# Designing a minibinder against ribosomal protein bS6

The target is bS6, a protein of the small ribosomal subunit, here from Lactobacillus. The site lies mainly on its beta strands, with neighbouring loops and a helix at the margins.

Target sequence: MTTKYEITYIIKPDVDDEAKKAIIDKYTKVIADNGGEMVEAKDWGKRRFAYEIEKYREGSYYIMTFTAEDAAAVNEFARLSKIDDSVLRSMTVKLDK

Starting binder, 63 residues: PEYSENLSPEELKEAMRSLVEMFGIPPEVFKDKKEARKVKKEFSDGENPAPAVVLERVIKALQ

Predicted structure:
Amino acid sequence: MTTKYEITYIIKPDVDDEAKKAIIDKYTKVIADNGGEMVEAKDWGKRRFAYEIEKYREGSYYIMTFTAEDAAAVNEFARLSKIDDSVLRSMTVKLDK
Amino acid sequence: PEYSENLSPEELKEAMRSLVEMFGIPPEVFKDKKEARKVKKEFSDGENPAPAVVLERVIKALQ
């Protein structure tokens, strides 16, 4: 049974473009290595927050939409992103098919 | 942090925090179903449907 997921995550604004690319590539690979098949990815760029997050007033938003047969990719993303100092916040949503 | 249709208490708190912090939704929206429907429609009309889906689940859980 295939499920569609969307992950939105925010990268700290003080990483340079090469570090940002490396972070995006890292999590793209995490999804692929754990049974996810990418449907769409969007780079929303740097956006200002309505409310400060950890003293930052802005951050870079990236959105991954993918399909998977189980929660392995979602769970591995959550595990790694929680210990990644460059990721301010993330939101994972299980979408209807 | 997986947001299923039936949110646990921990998932509900995390979903509300994410909507406020990441998407700028004022916390008072969660207490006003009419305002929440307006906000949901605004996100549904955009490119990213995820905030609208999560907001609907949060409101359902708060009933």

All structures and outcomes here are a model's predictions, plausible but untested by experiment. Each candidate is compared with the parent sequence, meaning the best design so far. Edits always refer to the binder, and target residues are identified as such.

## The loop after helix 1 and the N-terminal segment

Candidate 1 combines G24I, P27V and P51V. All three original residues make only faint contact: loop residue G24 with target A50 and Y51, P27 in helix 2 with target Y51, and P51 in helix 4 with target M91. The candidate is inferior by the score. I24 rests against target F49 and A50, and the binder's N-terminus gains backbone hydrogen bonds to target T92, but binder E21 loses target I53. Replacing a glycine and two prolines may disturb the backbone shapes these residues favor.

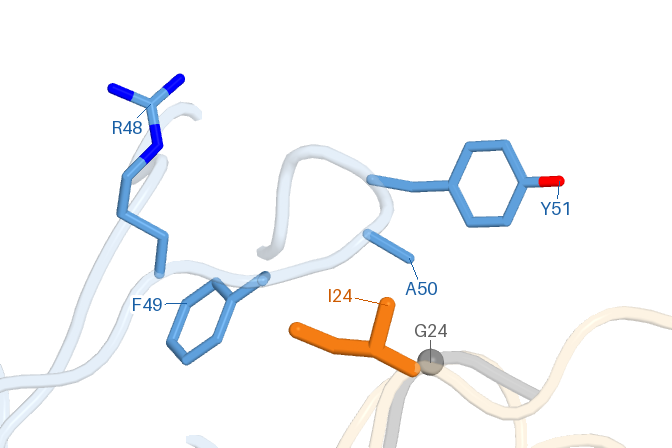
G24I beside target F49, A50 and Y51, with the old side chain gray, the new one orange and target residues blue. Dashes in these pictures mark polar contacts in a single prediction; the text goes by what most predictions agree on, which may be fewer bonds.

Candidate 2 makes E2A and Y3F in the N-terminal loop. E2 grazes target Y5, A71, T92 and K94, while Y3 lies against target M91 and T92. The result is far superior by the score and becomes the parent sequence. A2 settles against target Y5 and T92. F3 keeps target M91 and forms backbone-to-backbone hydrogen bonds with target T92 and K94, while binder V53 shifts from target V93 to L95. Shedding a charge and a hydroxyl may help the segment pair with the target's strand, though neither edit can be credited alone.

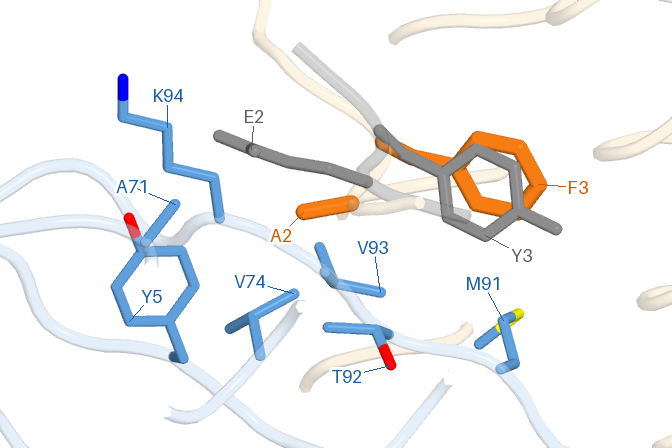
E2A and Y3F with target Y5, M91, T92 and K94.

Candidate 3 carries P1T and P49F. The terminal P1 lightly touches target V74, N75, A78 and T92, and P49 in helix 4 brushes target E6. By the score, this pair is inferior. T1 meets target A78 and F49 adds no firm contact, while binder E47 loses its backbone hydrogen bond to target K42. That loss may outweigh the gain at the terminus.

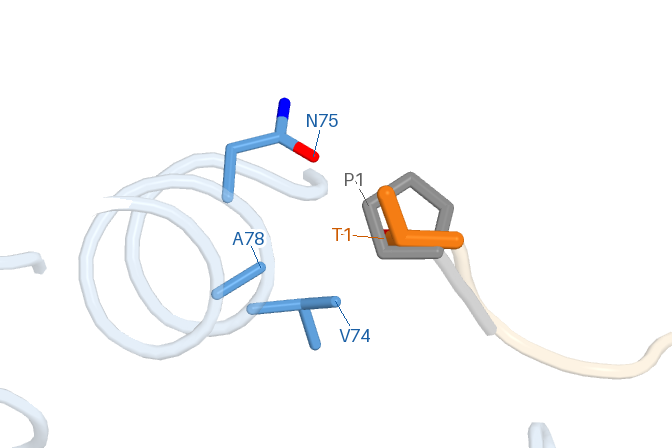
P1T near target V74, N75 and A78.

## The central strands and their edge

Candidate 4 brings together M22S, E47Y and R57I. M22, in helix 1, nestles among target T8, I10, R89, S90 and M91 and has a backbone hydrogen bond to target Y61. Loop residue E47 has its backbone bond to target K42, and R57 in helix 4 bonds to the backbone of target K94. This candidate is far inferior by the score, and the binder can no longer be placed reliably. Serine probably cannot fill the space of the long, nonpolar methionine, although the other edits may contribute.

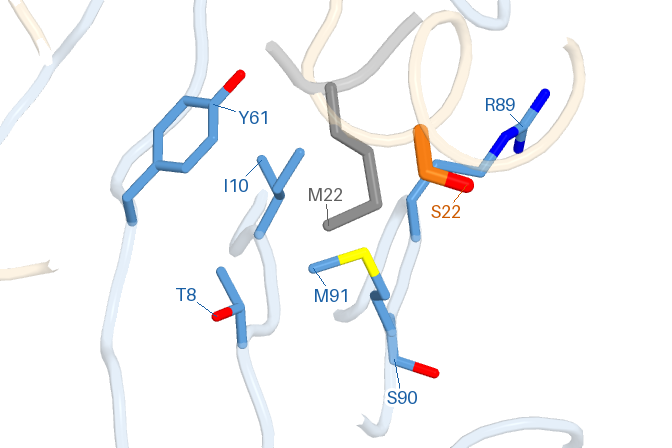
M22S among target T8, I10, Y61, R89, S90 and M91.

In candidate 5 the edits are A2W and S18M. A2 contacts target Y5 and T92, and S18 in helix 1 contacts target M91. The outcome is inferior by the score. W2 keeps both partners, adds target A71, V74 and K94, and hydrogen-bonds to target N75, while M18 reaches target R89 as well as M91. These broader contacts do not explain the decline.

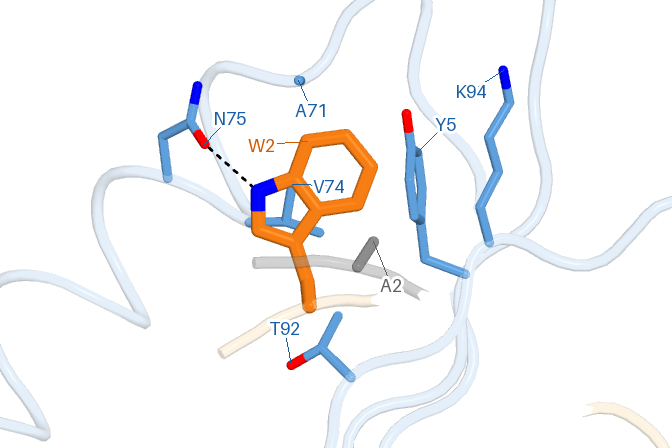
A2W with target Y5, A71, V74, N75, T92 and K94.

Candidate 6 pairs A2S with V53M, replacing the alanine against target Y5 and T92 and a helix 4 valine against target L95. It proves inferior by the score. Both new residues keep those partners, and binder S4 gains target K94. The contacts show no clear cause, though a hydroxyl without a hydrogen-bond partner or a more flexible methionine could carry a cost.

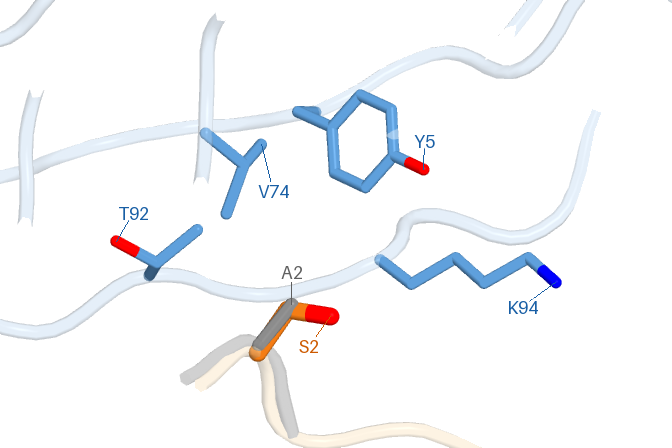
A2S beside target Y5, V74, T92 and K94.

Candidate 7 makes A2V, at the same spot by target Y5 and T92, and V54A, where helix 4 covers target M91 and V93. By the score it is inferior to the parent sequence. V2 adds target V74 and binder V53 regains target V93, but A54 hardly reaches either of the valine's partners. Thinner hydrophobic cover over the strand is a plausible cause.

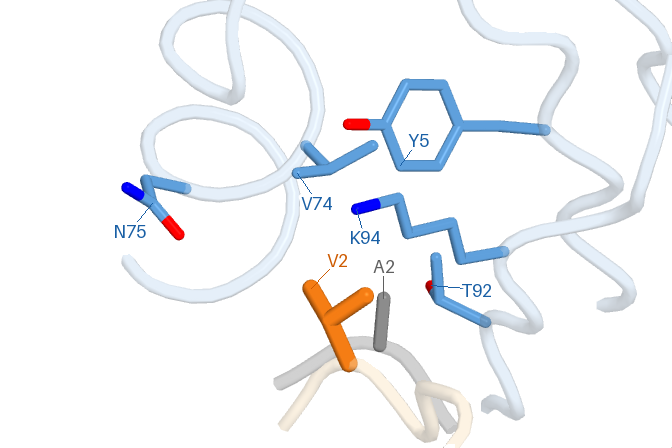
A2V with target Y5, V74, N75 and T92.

## Helix 1 and the loop leading into helix 4

Candidate 8 combines E21W, M22T and N48Y. In helix 1, E21 leans on target I53 and forms a salt bridge with target R89, while M22 occupies its niche around target I10 and M91. Loop residue N48 hydrogen-bonds to target T8 and contacts target W44 and I63. The combination is far inferior by the score, with no dependable binding geometry predicted. Removing the charge pair, shortening residue 22 and adding two bulky rings could each spoil the fit.

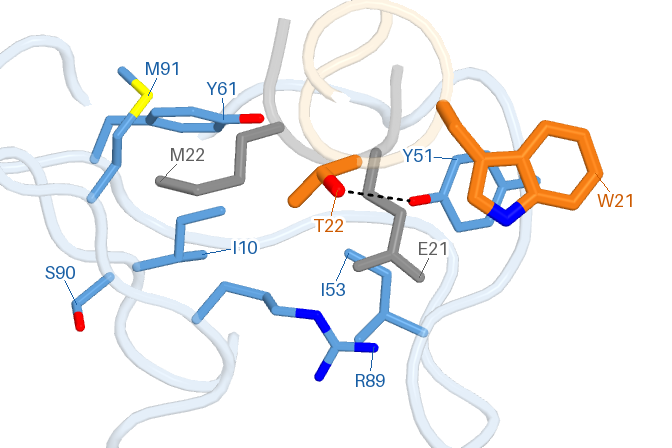
M22T and E21W near target I10, I53, Y61, R89 and M91.

Candidate 9 joins A2V to E47P. The alanine sits against target Y5 and T92, and the glutamate makes a backbone hydrogen bond to target K42. This design is inferior by the score. P47 retains the bond and adds target W44, while V2 trades target Y5 for V74. Both candidates containing V2 fall behind, which suggests that a branched side chain fits poorly there, but neither isolates it.

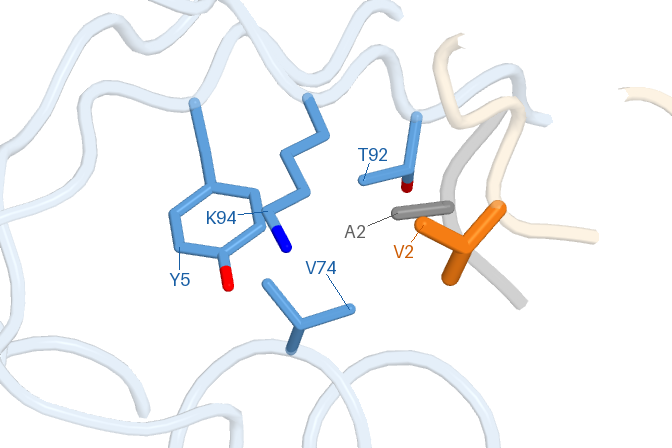
A2V alongside target Y5, V74, T92 and K94.

Candidate 10 changes two glutamates through E21D and E47H. E21 contacts target I53 and pairs with target R89, and E47 bonds to target K42. The result is inferior by the score. D21 preserves the salt bridge but loses target I53, and H47 only skims target K42. Aspartate is one carbon shorter than glutamate, so reach may matter alongside charge, though the lost hydrogen bond could equally be responsible.

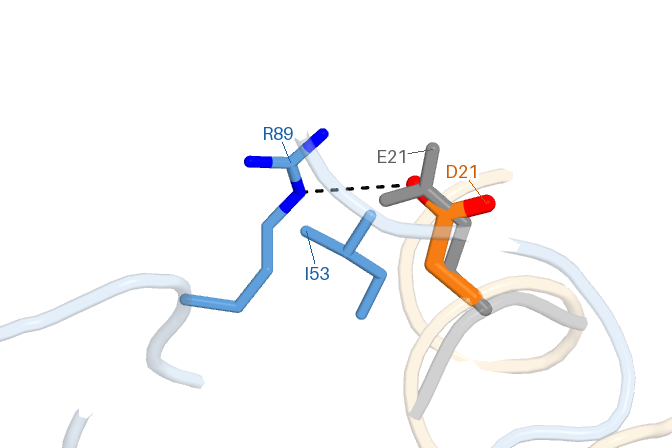
E21D with target I53 and R89.

Candidate 11 carries F23V and V53M. F23 in helix 1 presses against target T8 and M91, and V53 against target L95. By the score the candidate is far inferior, and its position on the target is uncertain. V53M left the binder in place in candidate 6, so suspicion falls mainly on losing the aromatic ring, whose broad surface valine cannot supply.

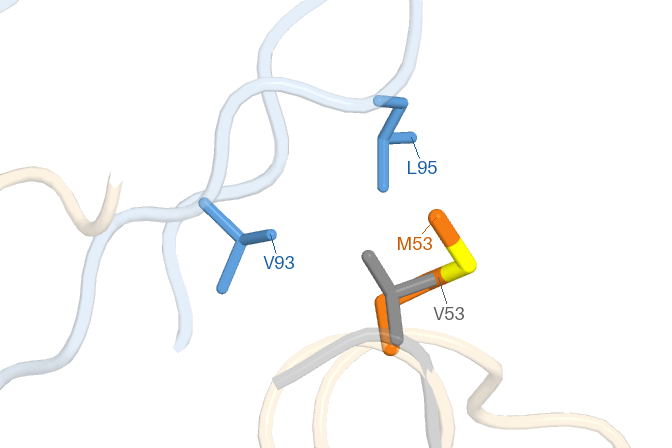
V53M beside target V93 and L95.

## The periphery and the N-terminal strand pairing

Candidate 12 makes E5K in the N-terminal loop, K34E in helix 3 and V58I in helix 4. None of the original residues contacts the target consistently. The set is inferior by the score. K5 just reaches target D96, the other two still lack partners, and binder L19 gains target M91. These contacts leave the outcome unexplained.

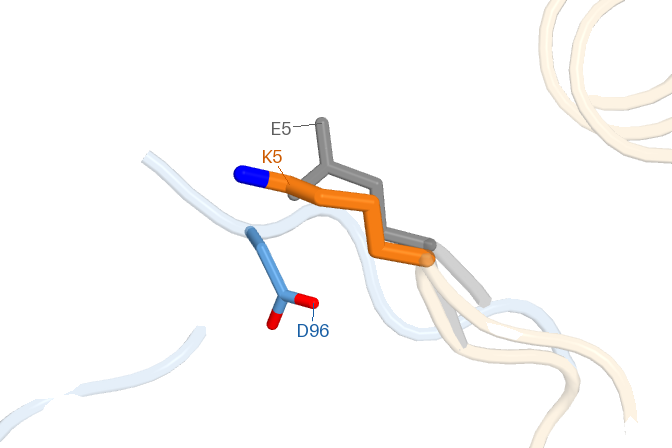
E5K near target D96.

Candidate 13 combines F3G and P51T. F3 lies on target M91 and pairs its backbone with target T92 and K94, whereas P51 has only glancing contact with target M91. This variant is far inferior by the score and yields no trustworthy arrangement of the complex. Glycine can make backbone hydrogen bonds, but its flexibility and missing ring probably leave the segment poorly anchored. P51T may also disturb helix 4.

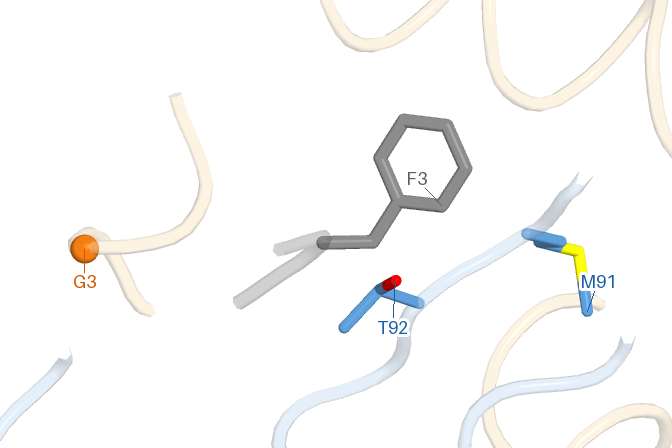
F3G overlaid on the parent sequence's pose, with target M91 and T92.

## Hydrophobic and polar patches on the strands

Candidate 14 introduces E21Y and M22D, replacing the glutamate paired with target R89 and the methionine lodged by target I10 and M91. It is far inferior by the score, and no reliable placement emerges. Burying aspartate's charge against nonpolar side chains is likely costly, and tyrosine cannot maintain the salt bridge.

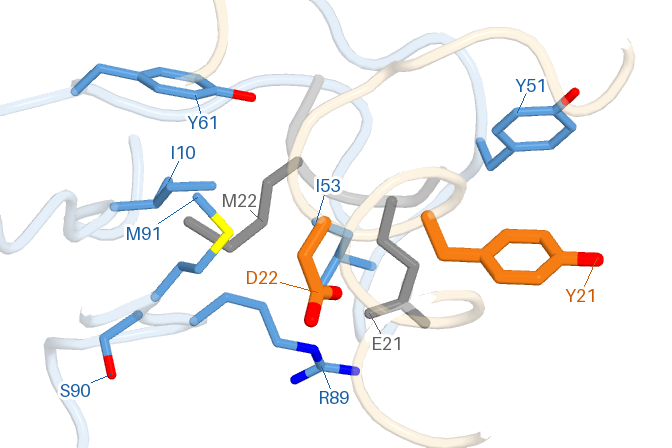
M22D and E21Y overlaid on the parent sequence's pose, with target I10, I53, Y61, R89 and M91.

Candidate 15 makes N48S and A50S where the loop enters helix 4. N48 bonds to target T8 and contacts target W44 and I63. Binder A50 touches target E6 and V93, with a backbone hydrogen bond to the former. The pair is superior by the score, and both edits enter the parent sequence. Each serine side chain now hydrogen-bonds to target E6. S48 keeps target W44, S50 keeps the backbone bond and target V93, and binder P49 closes against target E6 and L95. Small hydroxyl donors appear well suited to surrounding this carboxylate, although their separate contributions are unknown.

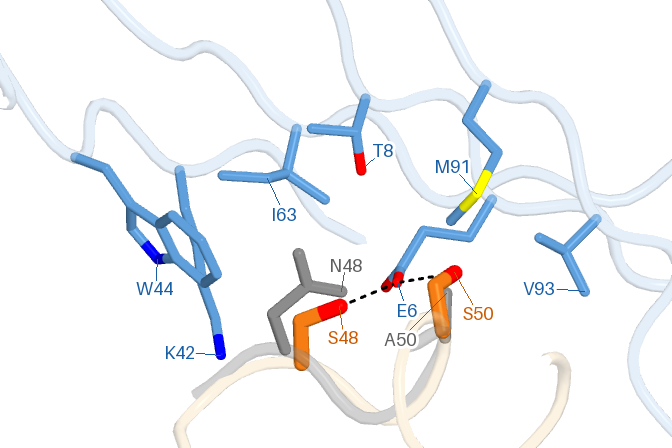
N48S and A50S with target E6, T8, W44, I63 and V93.

Candidate 16 carries E5N, M22L and G24W. In the current parent sequence, E5 lies near the like-charged target D96, M22 fills its usual niche, and G24 brushes target A50 and Y51. By the score, the outcome is far inferior. N5 meets target K97, and W24 contacts target A50 and bonds to the backbone of target R48. L22 retains target I10 and the bond to target Y61 but loses target T8, R89, S90 and M91, while binder E21 loses target I53. Hydrophobicity alone seems insufficient at position 22, where methionine's unbranched reach may matter, though the bulky W24 could also shift the helix.

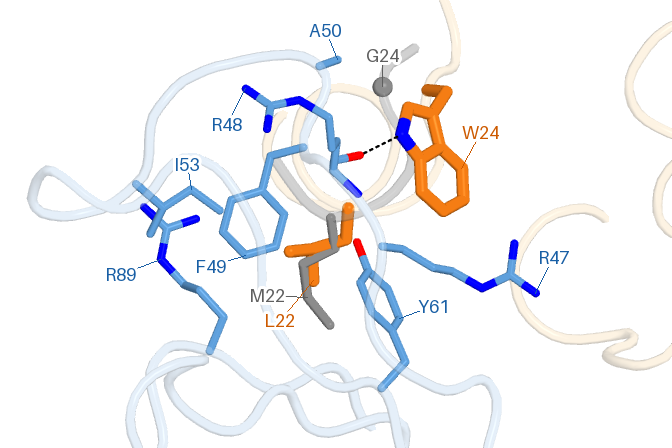
M22L and G24W near target R48, A50, I53, Y61 and R89.

Candidate 17 combines S18L, E47P and P49K. S18 touches target M91, E47 now hydrogen-bonds to both target K42 and W44, and P49 rests on target E6 and L95. The candidate is superior by the score and becomes the parent sequence. L18 contacts target M91, joined by binder L19. P47 keeps the backbone bond to target K42 and lies against target W44 and I63. K49 makes a backbone hydrogen bond to target E6, despite sitting near the positive target K4. Binder S48 exchanges target W44 for I63 and a bond to target T8, while binder S50 loses target V93.

Lysine has the backbone NH that proline lacks, which may help here, as may the added nonpolar cover. E47P also appears in the inferior candidate 9, so its own effect remains unclear.

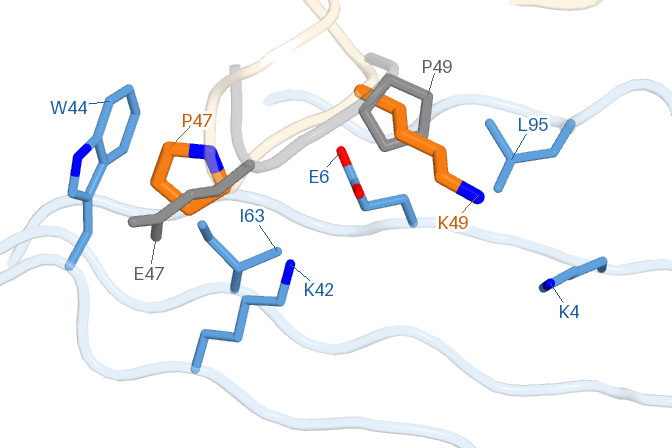
E47P and P49K with target K4, E6, K42, W44, I63 and L95.

## The interface as a whole

Candidate 17 is the best design overall and is far superior to the start by the score. It carries E2A, Y3F, S18L, E47P, N48S, P49K and A50S, and its interface is predicted with confidence.

Final sequence: PAFSENLSPEELKEAMRLLVEMFGIPPEVFKDKKEARKVKKEFSDGPSKSPAVVLERVIKALQ

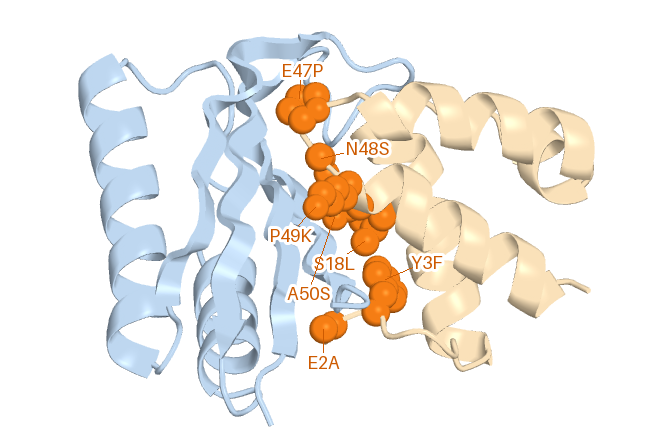
The whole final complex, with the target pale blue, the binder pale orange and side chains that differ from the start as orange spheres.

The predictions favor a hydrophobic cluster around target M91, supplied by binder F3, L18, L19, M22, F23 and V54. Within it, they favor a long, unbranched methionine at 22 and aromatic rings at 3 and 23. Every candidate that removes one of these three features falls far behind, although always alongside other edits. At the strand's edge, alanine is favored at binder position 2, next to the backbone pairing of F3 with target T92 and K94.

Around this cluster, the favored design keeps binder E21 for target R89 and I53, and binder R57 for target K94 and D96. It places proline 47 against target W44 and I63, and surrounds target E6 with serines at 48 and 50 and an available backbone NH at 49.

The predictions argue against short or polar replacements in the hydrophobic cluster, and against adding bulk at binder positions 2 and 24 merely to touch more of the target.